# Fitting a helical minibinder to an ABM domain

A binder for this site must cover exposed leucine, methionine, proline and tryptophan side chains while accommodating the polar groups among them. Burying nonpolar surface is generally favorable, but taking water away from a polar group is costly unless it finds a new partner.

The target is an ABM domain-containing protein from an unclassified Novosphingobium, and the binder is a 63-residue miniprotein that meets it with two helices. All structures and outcomes here are computed from models of the interface, not measured.

Target sequence: MKAMLIHFDITPGKQAAFEAAATQHVHNIRERDPSYSLYNLTRQRDCDTRYVSMQLFESWETQLAHQTYDYVLEMMPAMSACLSGPPTVEWLEVVA

Starting binder: SRPLPGESREEHRRRELREIRRLLQEKADKVERRLRNGEAASVEVDRFLRAMYKVWIEQVDAA

Computed backbone of the complex, before any changes:
Amino acid sequence: MKAMLIHFDITPGKQAAFEAAATQHVHNIRERDPSYSLYNLTRQRDCDTRYVSMQLFESWETQLAHQTYDYVLEMMPAMSACLSGPPTVEWLEVVA
Amino acid sequence: SRPLPGESREEHRRRELREIRRLLQEKADKVERRLRNGEAASVEVDRFLRAMYKVWIEQVDAA
């Protein structure tokens, strides 16, 4: 069991478009990739343009293989169009 | 994937990571080629994918 956070900075005014695309992306993952036990998109309470994807999955290998899947890549245009800059990634070990 | 006969857990893990790295590199190479040749449907999307493939490949190498 491993975890990851992805931090997204969204161009002001594009939050609704980002949430729509990300909702479809999360739906696709929940349908098709059982290696995830948690996959939630969250928004920071104190900044409307900052989102965090919170993910818990079986292994580094399963998460990295996931990044090669066509249905994942198909959502990247709609999501990336909403970003004001590159996302940042935190790799996390599960301690408890 | 299933381990091969006689393969340790660590050997199996390393083999899976090598295959994942190969696949990520193939996709990264295609993105780079599209950007270089002016063939990207969206330059912004392909630049994003190039950046993300770099992040994923670096994680494979660090794992």

Each step mutates the template, meaning the best binder so far.

## Step 1: Ile20Leu

Ile20, in the binder's first helix, rests against the target's Glu61, Leu64 and Ala65. With leucine there, predicted binding is about the same, and the template stays.

The binder settles differently: Leu20 meets target Trp60 and Trp91, and a salt bridge from binder Glu16 to target Lys2 replaces the one from binder Arg13 to target Glu61. The gains and losses seem to cancel.

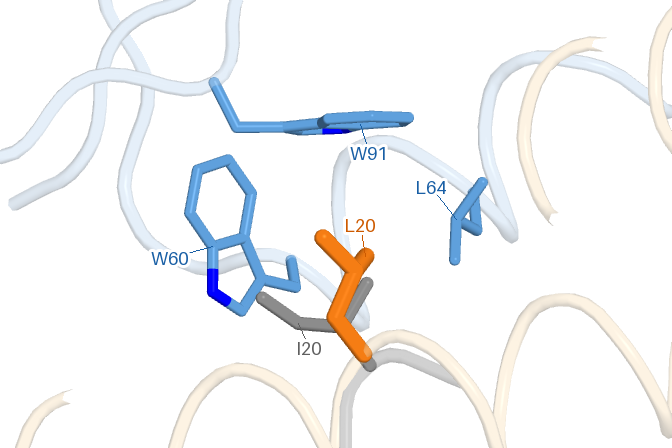
Ile20Leu, with the old binder overlaid on the new pose, the old side chain gray, the new one orange, and target Trp60, Leu64 and Trp91 blue. Only one of the repeated predictions is pictured each time, with dashes for its possible hydrogen bonds; a bond that most other predictions lack is treated as absent in the text.

## Step 2: Met52Phe

Met52, in the second helix, touches target Pro87. Phenylalanine makes the design far less likely to bind, by the model, and is dropped.

The ring meets target Met76 instead, and binder Trp56 loses target Leu64. A rigid ring may be awkward to seat in this template, though the contacts hardly explain so large an effect.

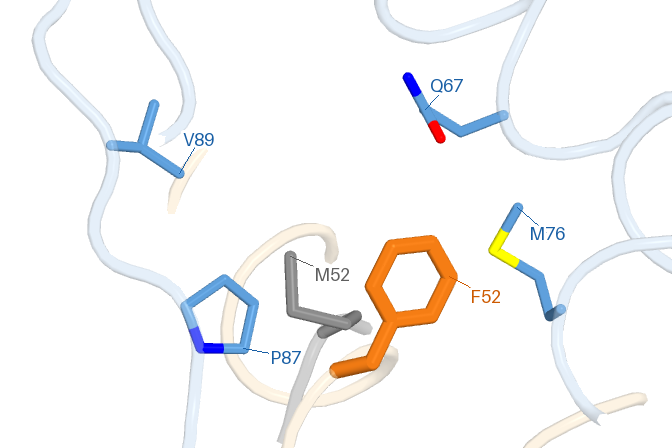
Met52Phe beside target Gln67, Met76, Pro87 and Val89.

## Step 3: Leu23Ile

Leu23, in the first helix, lies against target Thr68. Predicted binding is stronger with isoleucine, so Ile23 enters the template.

Its partner is still Thr68. Branching closer to the backbone may give a better fit, but no change in contacts accounts for the gain.

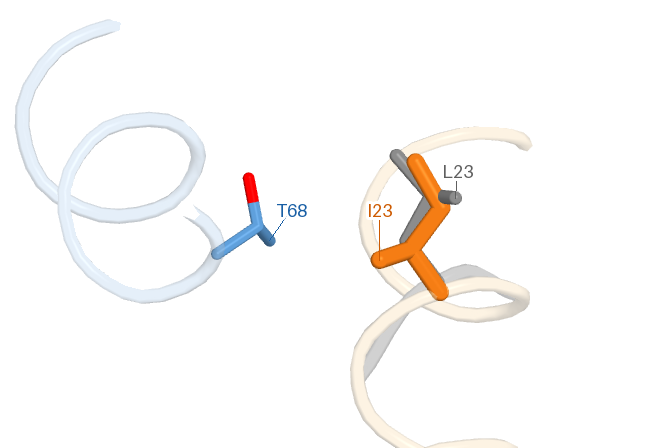
Leu23Ile beside target Thr68.

## Step 4: Phe48Trp

Phe48, in the second helix, sits among target Met76, Ser80, Leu83 and Pro87. Enlarging it to tryptophan is predicted to be harmful, and the template keeps phenylalanine.

Trp48 hydrogen-bonds to the backbone of target Gly85 but leaves Met76. Farther along, binder Trp56 and Ala63 lose target Leu64 and Trp60, respectively, suggesting that the larger ring disturbs the seating of the helix.

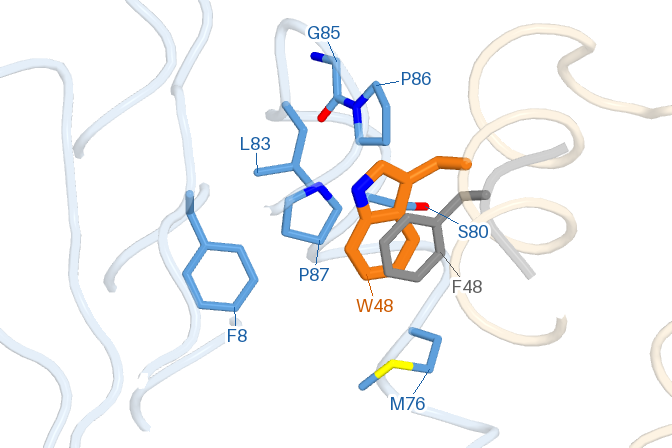
Phe48Trp among target Met76, Ser80, Leu83, Gly85 and Pro87.

## Step 5: Val45Ala + Ala63Met

Val45, in the second helix, touches target Pro77, while Ala63, at the binder's end, touches target Trp60. Together the mutations are predicted to be harmless but bring no gain, so neither is kept.

Ala45 meets target Ser80 and Ala81, and Met63 spans target Trp60, Glu61 and Leu64. Binder Arg13 and Leu17 lose their packing against Glu61, which may offset methionine's longer reach.

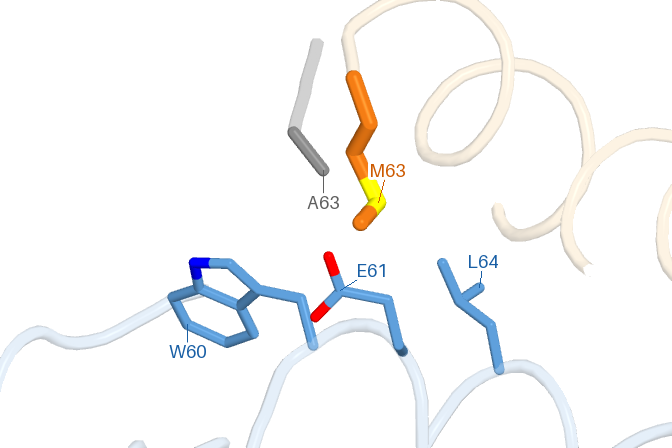
Ala63Met beside target Trp60, Glu61 and Leu64.

## Step 6: Trp56Asn

Trp56, in the second helix, contacts target Met4, Leu64, Gln67 and Trp91, and hydrogen-bonds to Gln67. With asparagine, predicted binding is far weaker, and the template is unchanged.

The model cannot place this variant reliably. A small amide probably cannot replace the broad indole ring, which covers nonpolar surface as well as donating a hydrogen bond.

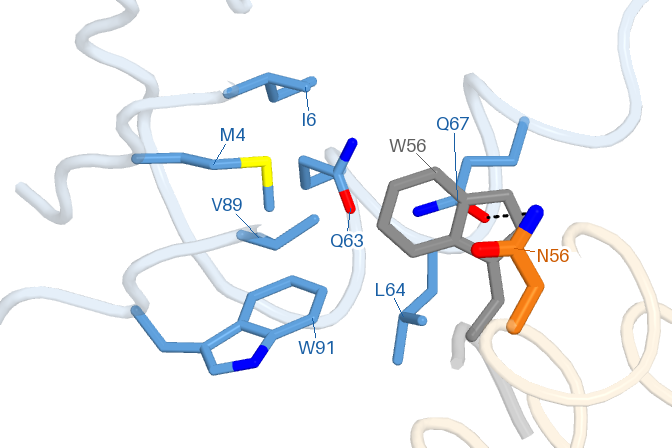
Trp56Asn with target Met4, Leu64, Gln67 and Trp91.

## Step 7: Met52Phe

Met52 still touches target Pro87, but the template now carries Ile23. Here phenylalanine leaves predicted binding essentially unchanged and is not adopted.

The ring reaches target Met76, Leu83 and Pro87, while binder Phe48 gives up Met76 and Pro87, so the rings may compete for one surface. The contrast with step 2 suggests that a mutation's effect can depend on small differences elsewhere.

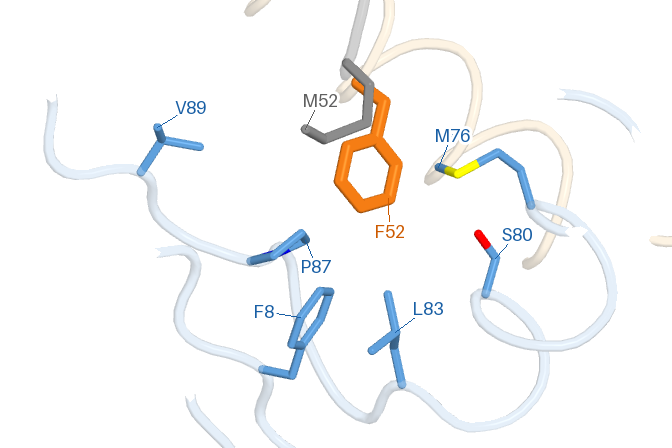
Met52Phe among target Met76, Ser80, Leu83 and Pro87.

## Step 8: Lys27Val + Tyr53Val

Lys27, in the first helix, lies along target Thr68 and Leu73, and Tyr53, in the second, just grazes Leu73. The model finds the double mutant less likely to bind, so it is set aside.

Val27 only brushes target Leu64, Ala65 and Thr68, and Val53 finds no lasting partner. The binder moves, trading its Arg13 salt bridge for the Glu16 one. Valine may be too short, though the effects of the two mutations cannot be separated.

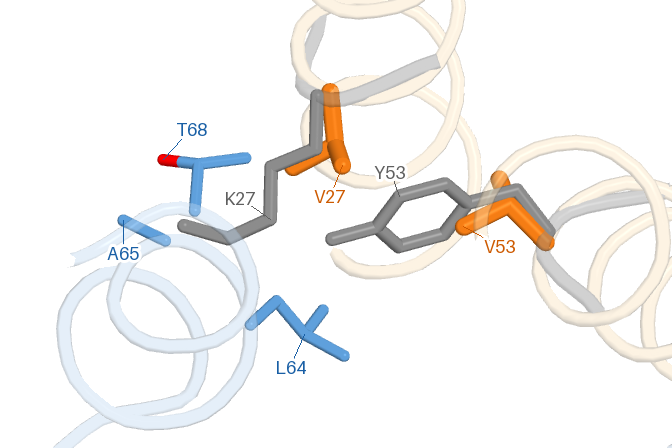
Lys27Val + Tyr53Val near target Leu64, Ala65 and Thr68, with the old binder overlaid on the new pose.

## Step 9: Leu17Ile + Lys27Ile

In the first helix, Leu17 touches target Glu61, and Lys27 touches target Thr68 and Leu73. Isoleucine at both positions is predicted to be harmful, and the template stands.

Ile17 has no consistent target partner, while Ile27 meets target Leu64 and Thr68. The binder again moves and swaps salt bridges. A similar swap is neutral in step 1, so the cost may lie elsewhere, perhaps in losing lysine's reach to Leu73.

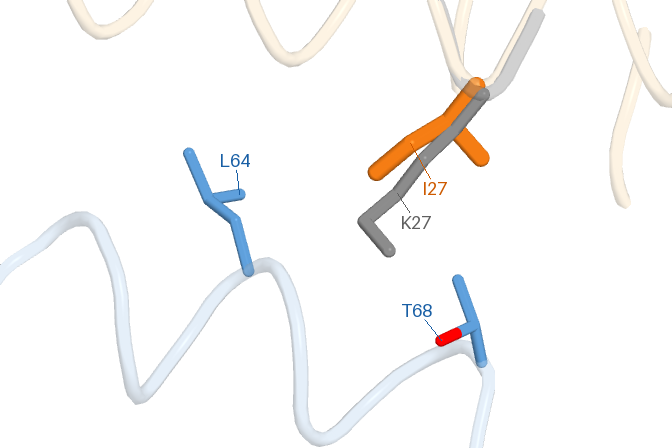
Lys27Ile near target Leu64 and Thr68, with the old binder overlaid on the new pose.

## Step 10: Leu17Gln

Leu17, next to target Glu61, now becomes polar glutamine. Predicted binding is much weaker, and leucine stays.

No dependable arrangement of the complex emerges. Leucine may support the binder's own helical packing, but its modest contact with the target does not explain the loss.

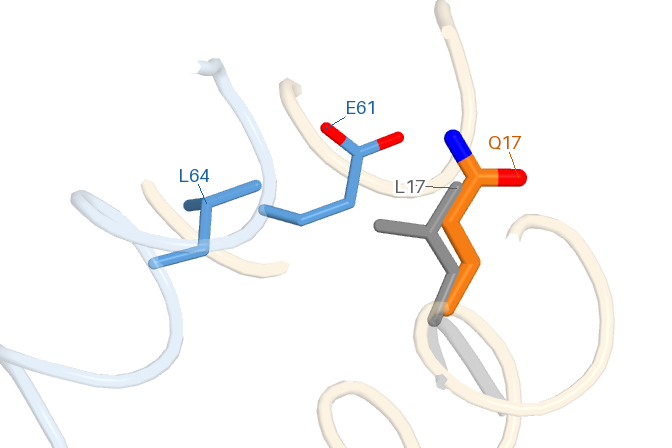
Leu17Gln near target Glu61 and Leu64, with the variant overlaid on the earlier pose.

## Step 11: Ile23Asn + Tyr53Gly

Ile23 rests on target Thr68, and Tyr53 skims target Leu73. This pair leaves the design far less likely to bind, by the model, and is discarded.

The binder's placement becomes uncertain. Asparagine makes a nonpolar position polar, while glycine removes a ring and tends to destabilize helices. Either could contribute.

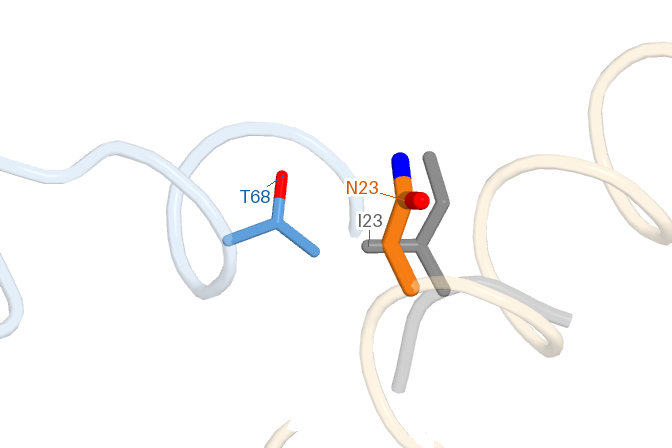
Ile23Asn beside target Thr68.

## Step 12: Ile23Lys + Trp56His

Ile23 touches target Thr68, while Trp56 spans target Met4, Leu64, Gln67 and Trp91. The combination is predicted to be very harmful and is not carried forward.

Lys23 keeps Thr68. His56 retains Leu64, Gln67 and Trp91, but loses Met4 and hydrogen-bonds to target Gln63 instead of Gln67. Given step 6, the smaller, more polar ring is the likelier cause, though this pair cannot establish that.

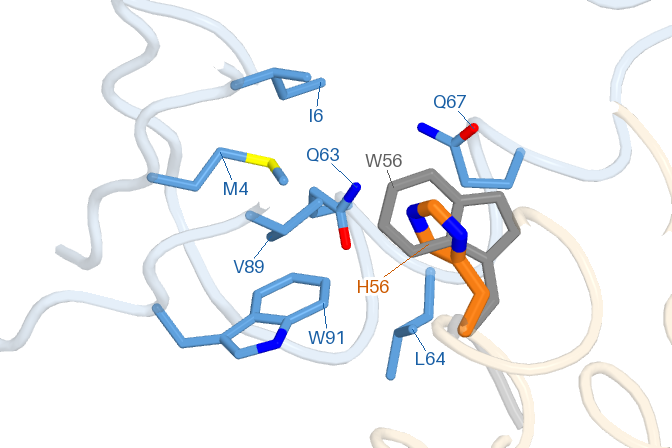
Trp56His among target Met4, Gln63, Leu64, Gln67 and Trp91.

## Step 13: Val45Asp + Phe48Lys

Val45 touches target Pro77, and Phe48 contacts target Met76, Ser80, Leu83 and Pro87. With both replaced by charged residues, the design is more likely to bind, by the model. Asp45 and Lys48 join Ile23 in the template.

Asp45 meets target Ala81. Lys48 lies along Ser80 and Ala81 and hydrogen-bonds to the Leu83 backbone, despite the nearby positive charge of target Lys14. Binder Leu49 picks up Pro77, and Met52 picks up Ser80. The backbone bond may help, and Asp45, a helical turn away, may offset the lysine's charge, but the credit belongs to the pair.

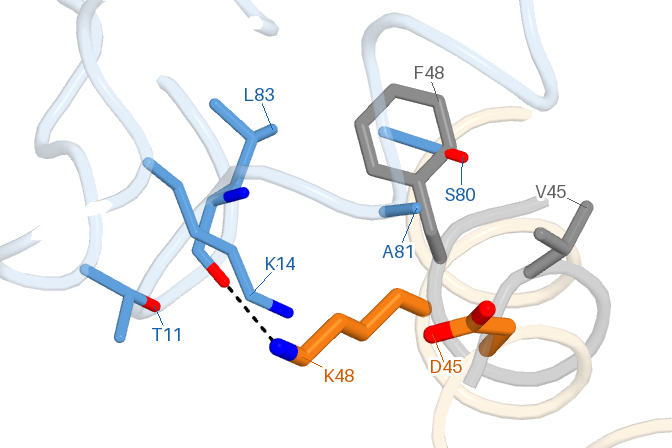
Val45Asp + Phe48Lys near target Lys14, Ser80, Ala81 and Leu83, with the old binder overlaid on the new pose.

## Step 14: Ile23Lys

Ile23, still against target Thr68, now changes to lysine alone. The mutation is predicted to be harmless, but without a gain, isoleucine remains.

Lys23 also touches Thr68, probably through its hydrocarbon stem. This points toward Trp56His as the problem in step 12, although the templates differ.

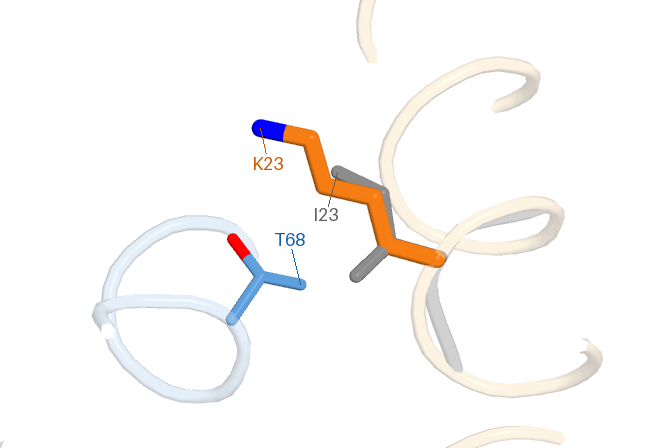
Ile23Lys beside target Thr68.

## Step 15: Asp45Glu + Lys48Glu

Asp45 touches target Ala81, while Lys48 bonds to the backbone of target Leu83, near target Lys14. Glutamate at both positions makes predicted binding far weaker, so the template holds.

Although Glu48 might be expected to attract Lys14, the model finds no trustworthy placement. Glutamate cannot donate a hydrogen bond to a backbone carbonyl, and the neighboring acids may repel each other.

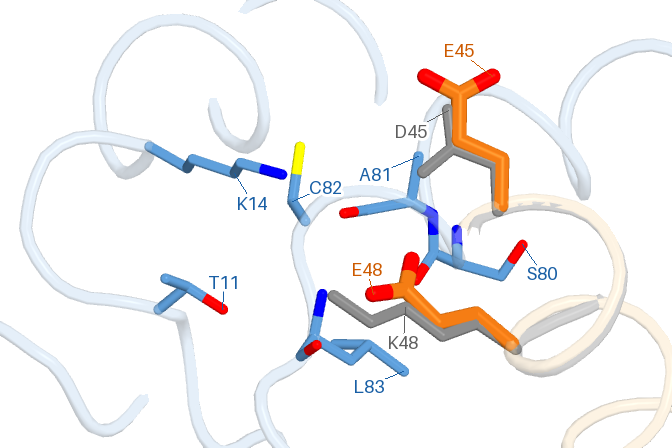
Asp45Glu + Lys48Glu near target Lys14, Ser80, Ala81 and Leu83, with the variant overlaid on the earlier pose.

## Step 16: Val60His

Binder Val60, late in the second helix, touches target Leu64. By the model, the histidine variant is much less likely to bind, and valine is retained.

His60 still reaches Leu64, but binder Trp56 loses target Gln63 and Leu64, and Met52 trades target Pro87 for Met76. The larger, more polar side chain probably disrupts its neighbors' fit.

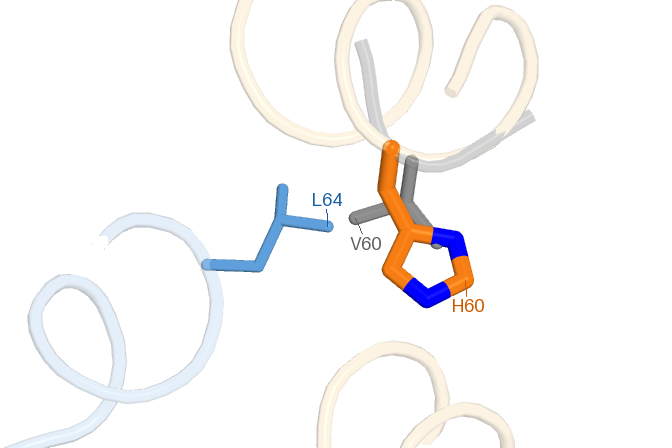
Val60His beside target Leu64.

## The resulting design

The best design carries Leu23Ile + Val45Asp + Phe48Lys. Its predicted binding is far stronger than that of the starting binder, and its interface is modelled with confidence.

Final binder: SRPLPGESREEHRRRELREIRRILQEKADKVERRLRNGEAASVEDDRKLRAMYKVWIEQVDAA

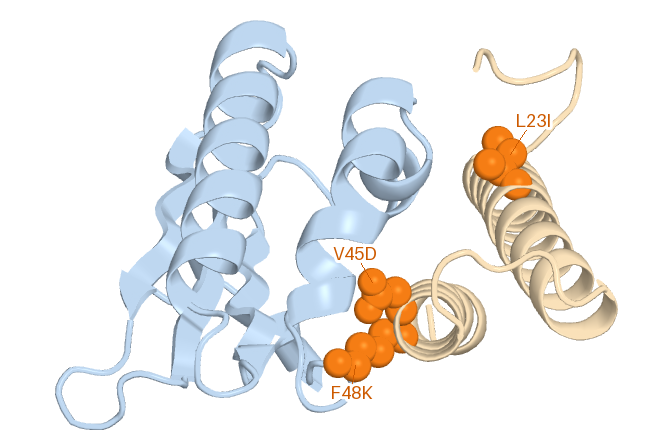
The final complex, with the target pale blue, the binder pale orange, and the side chains from Leu23Ile, Val45Asp and Phe48Lys as orange spheres.

## What this target wants

The predictions favor a large aromatic anchor at binder position 56, where tryptophan covers target Met4, Ile6, Gln63, Leu64 and Gln67, with compact, nonpolar Val60 beside it. Near target Ser80, Ala81 and Leu83, they favor Asp45 paired with Lys48, which offers the backbone a hydrogen bond. Between these sites, flexible Met52 is a safer choice than phenylalanine.

On the first helix, the predictions favor keeping Leu17 and the long Lys27, in an arrangement where Arg13 pairs with target Glu61. Against target Thr68, position 23 does better with isoleucine than leucine and tolerates lysine.

They argue against smaller polar residues at binder position 56, histidine at 60, glutamine at 17 and tryptophan at 48. They also disfavor Asn23 combined with Gly53, and glutamates at both 45 and 48, even with a target lysine close by.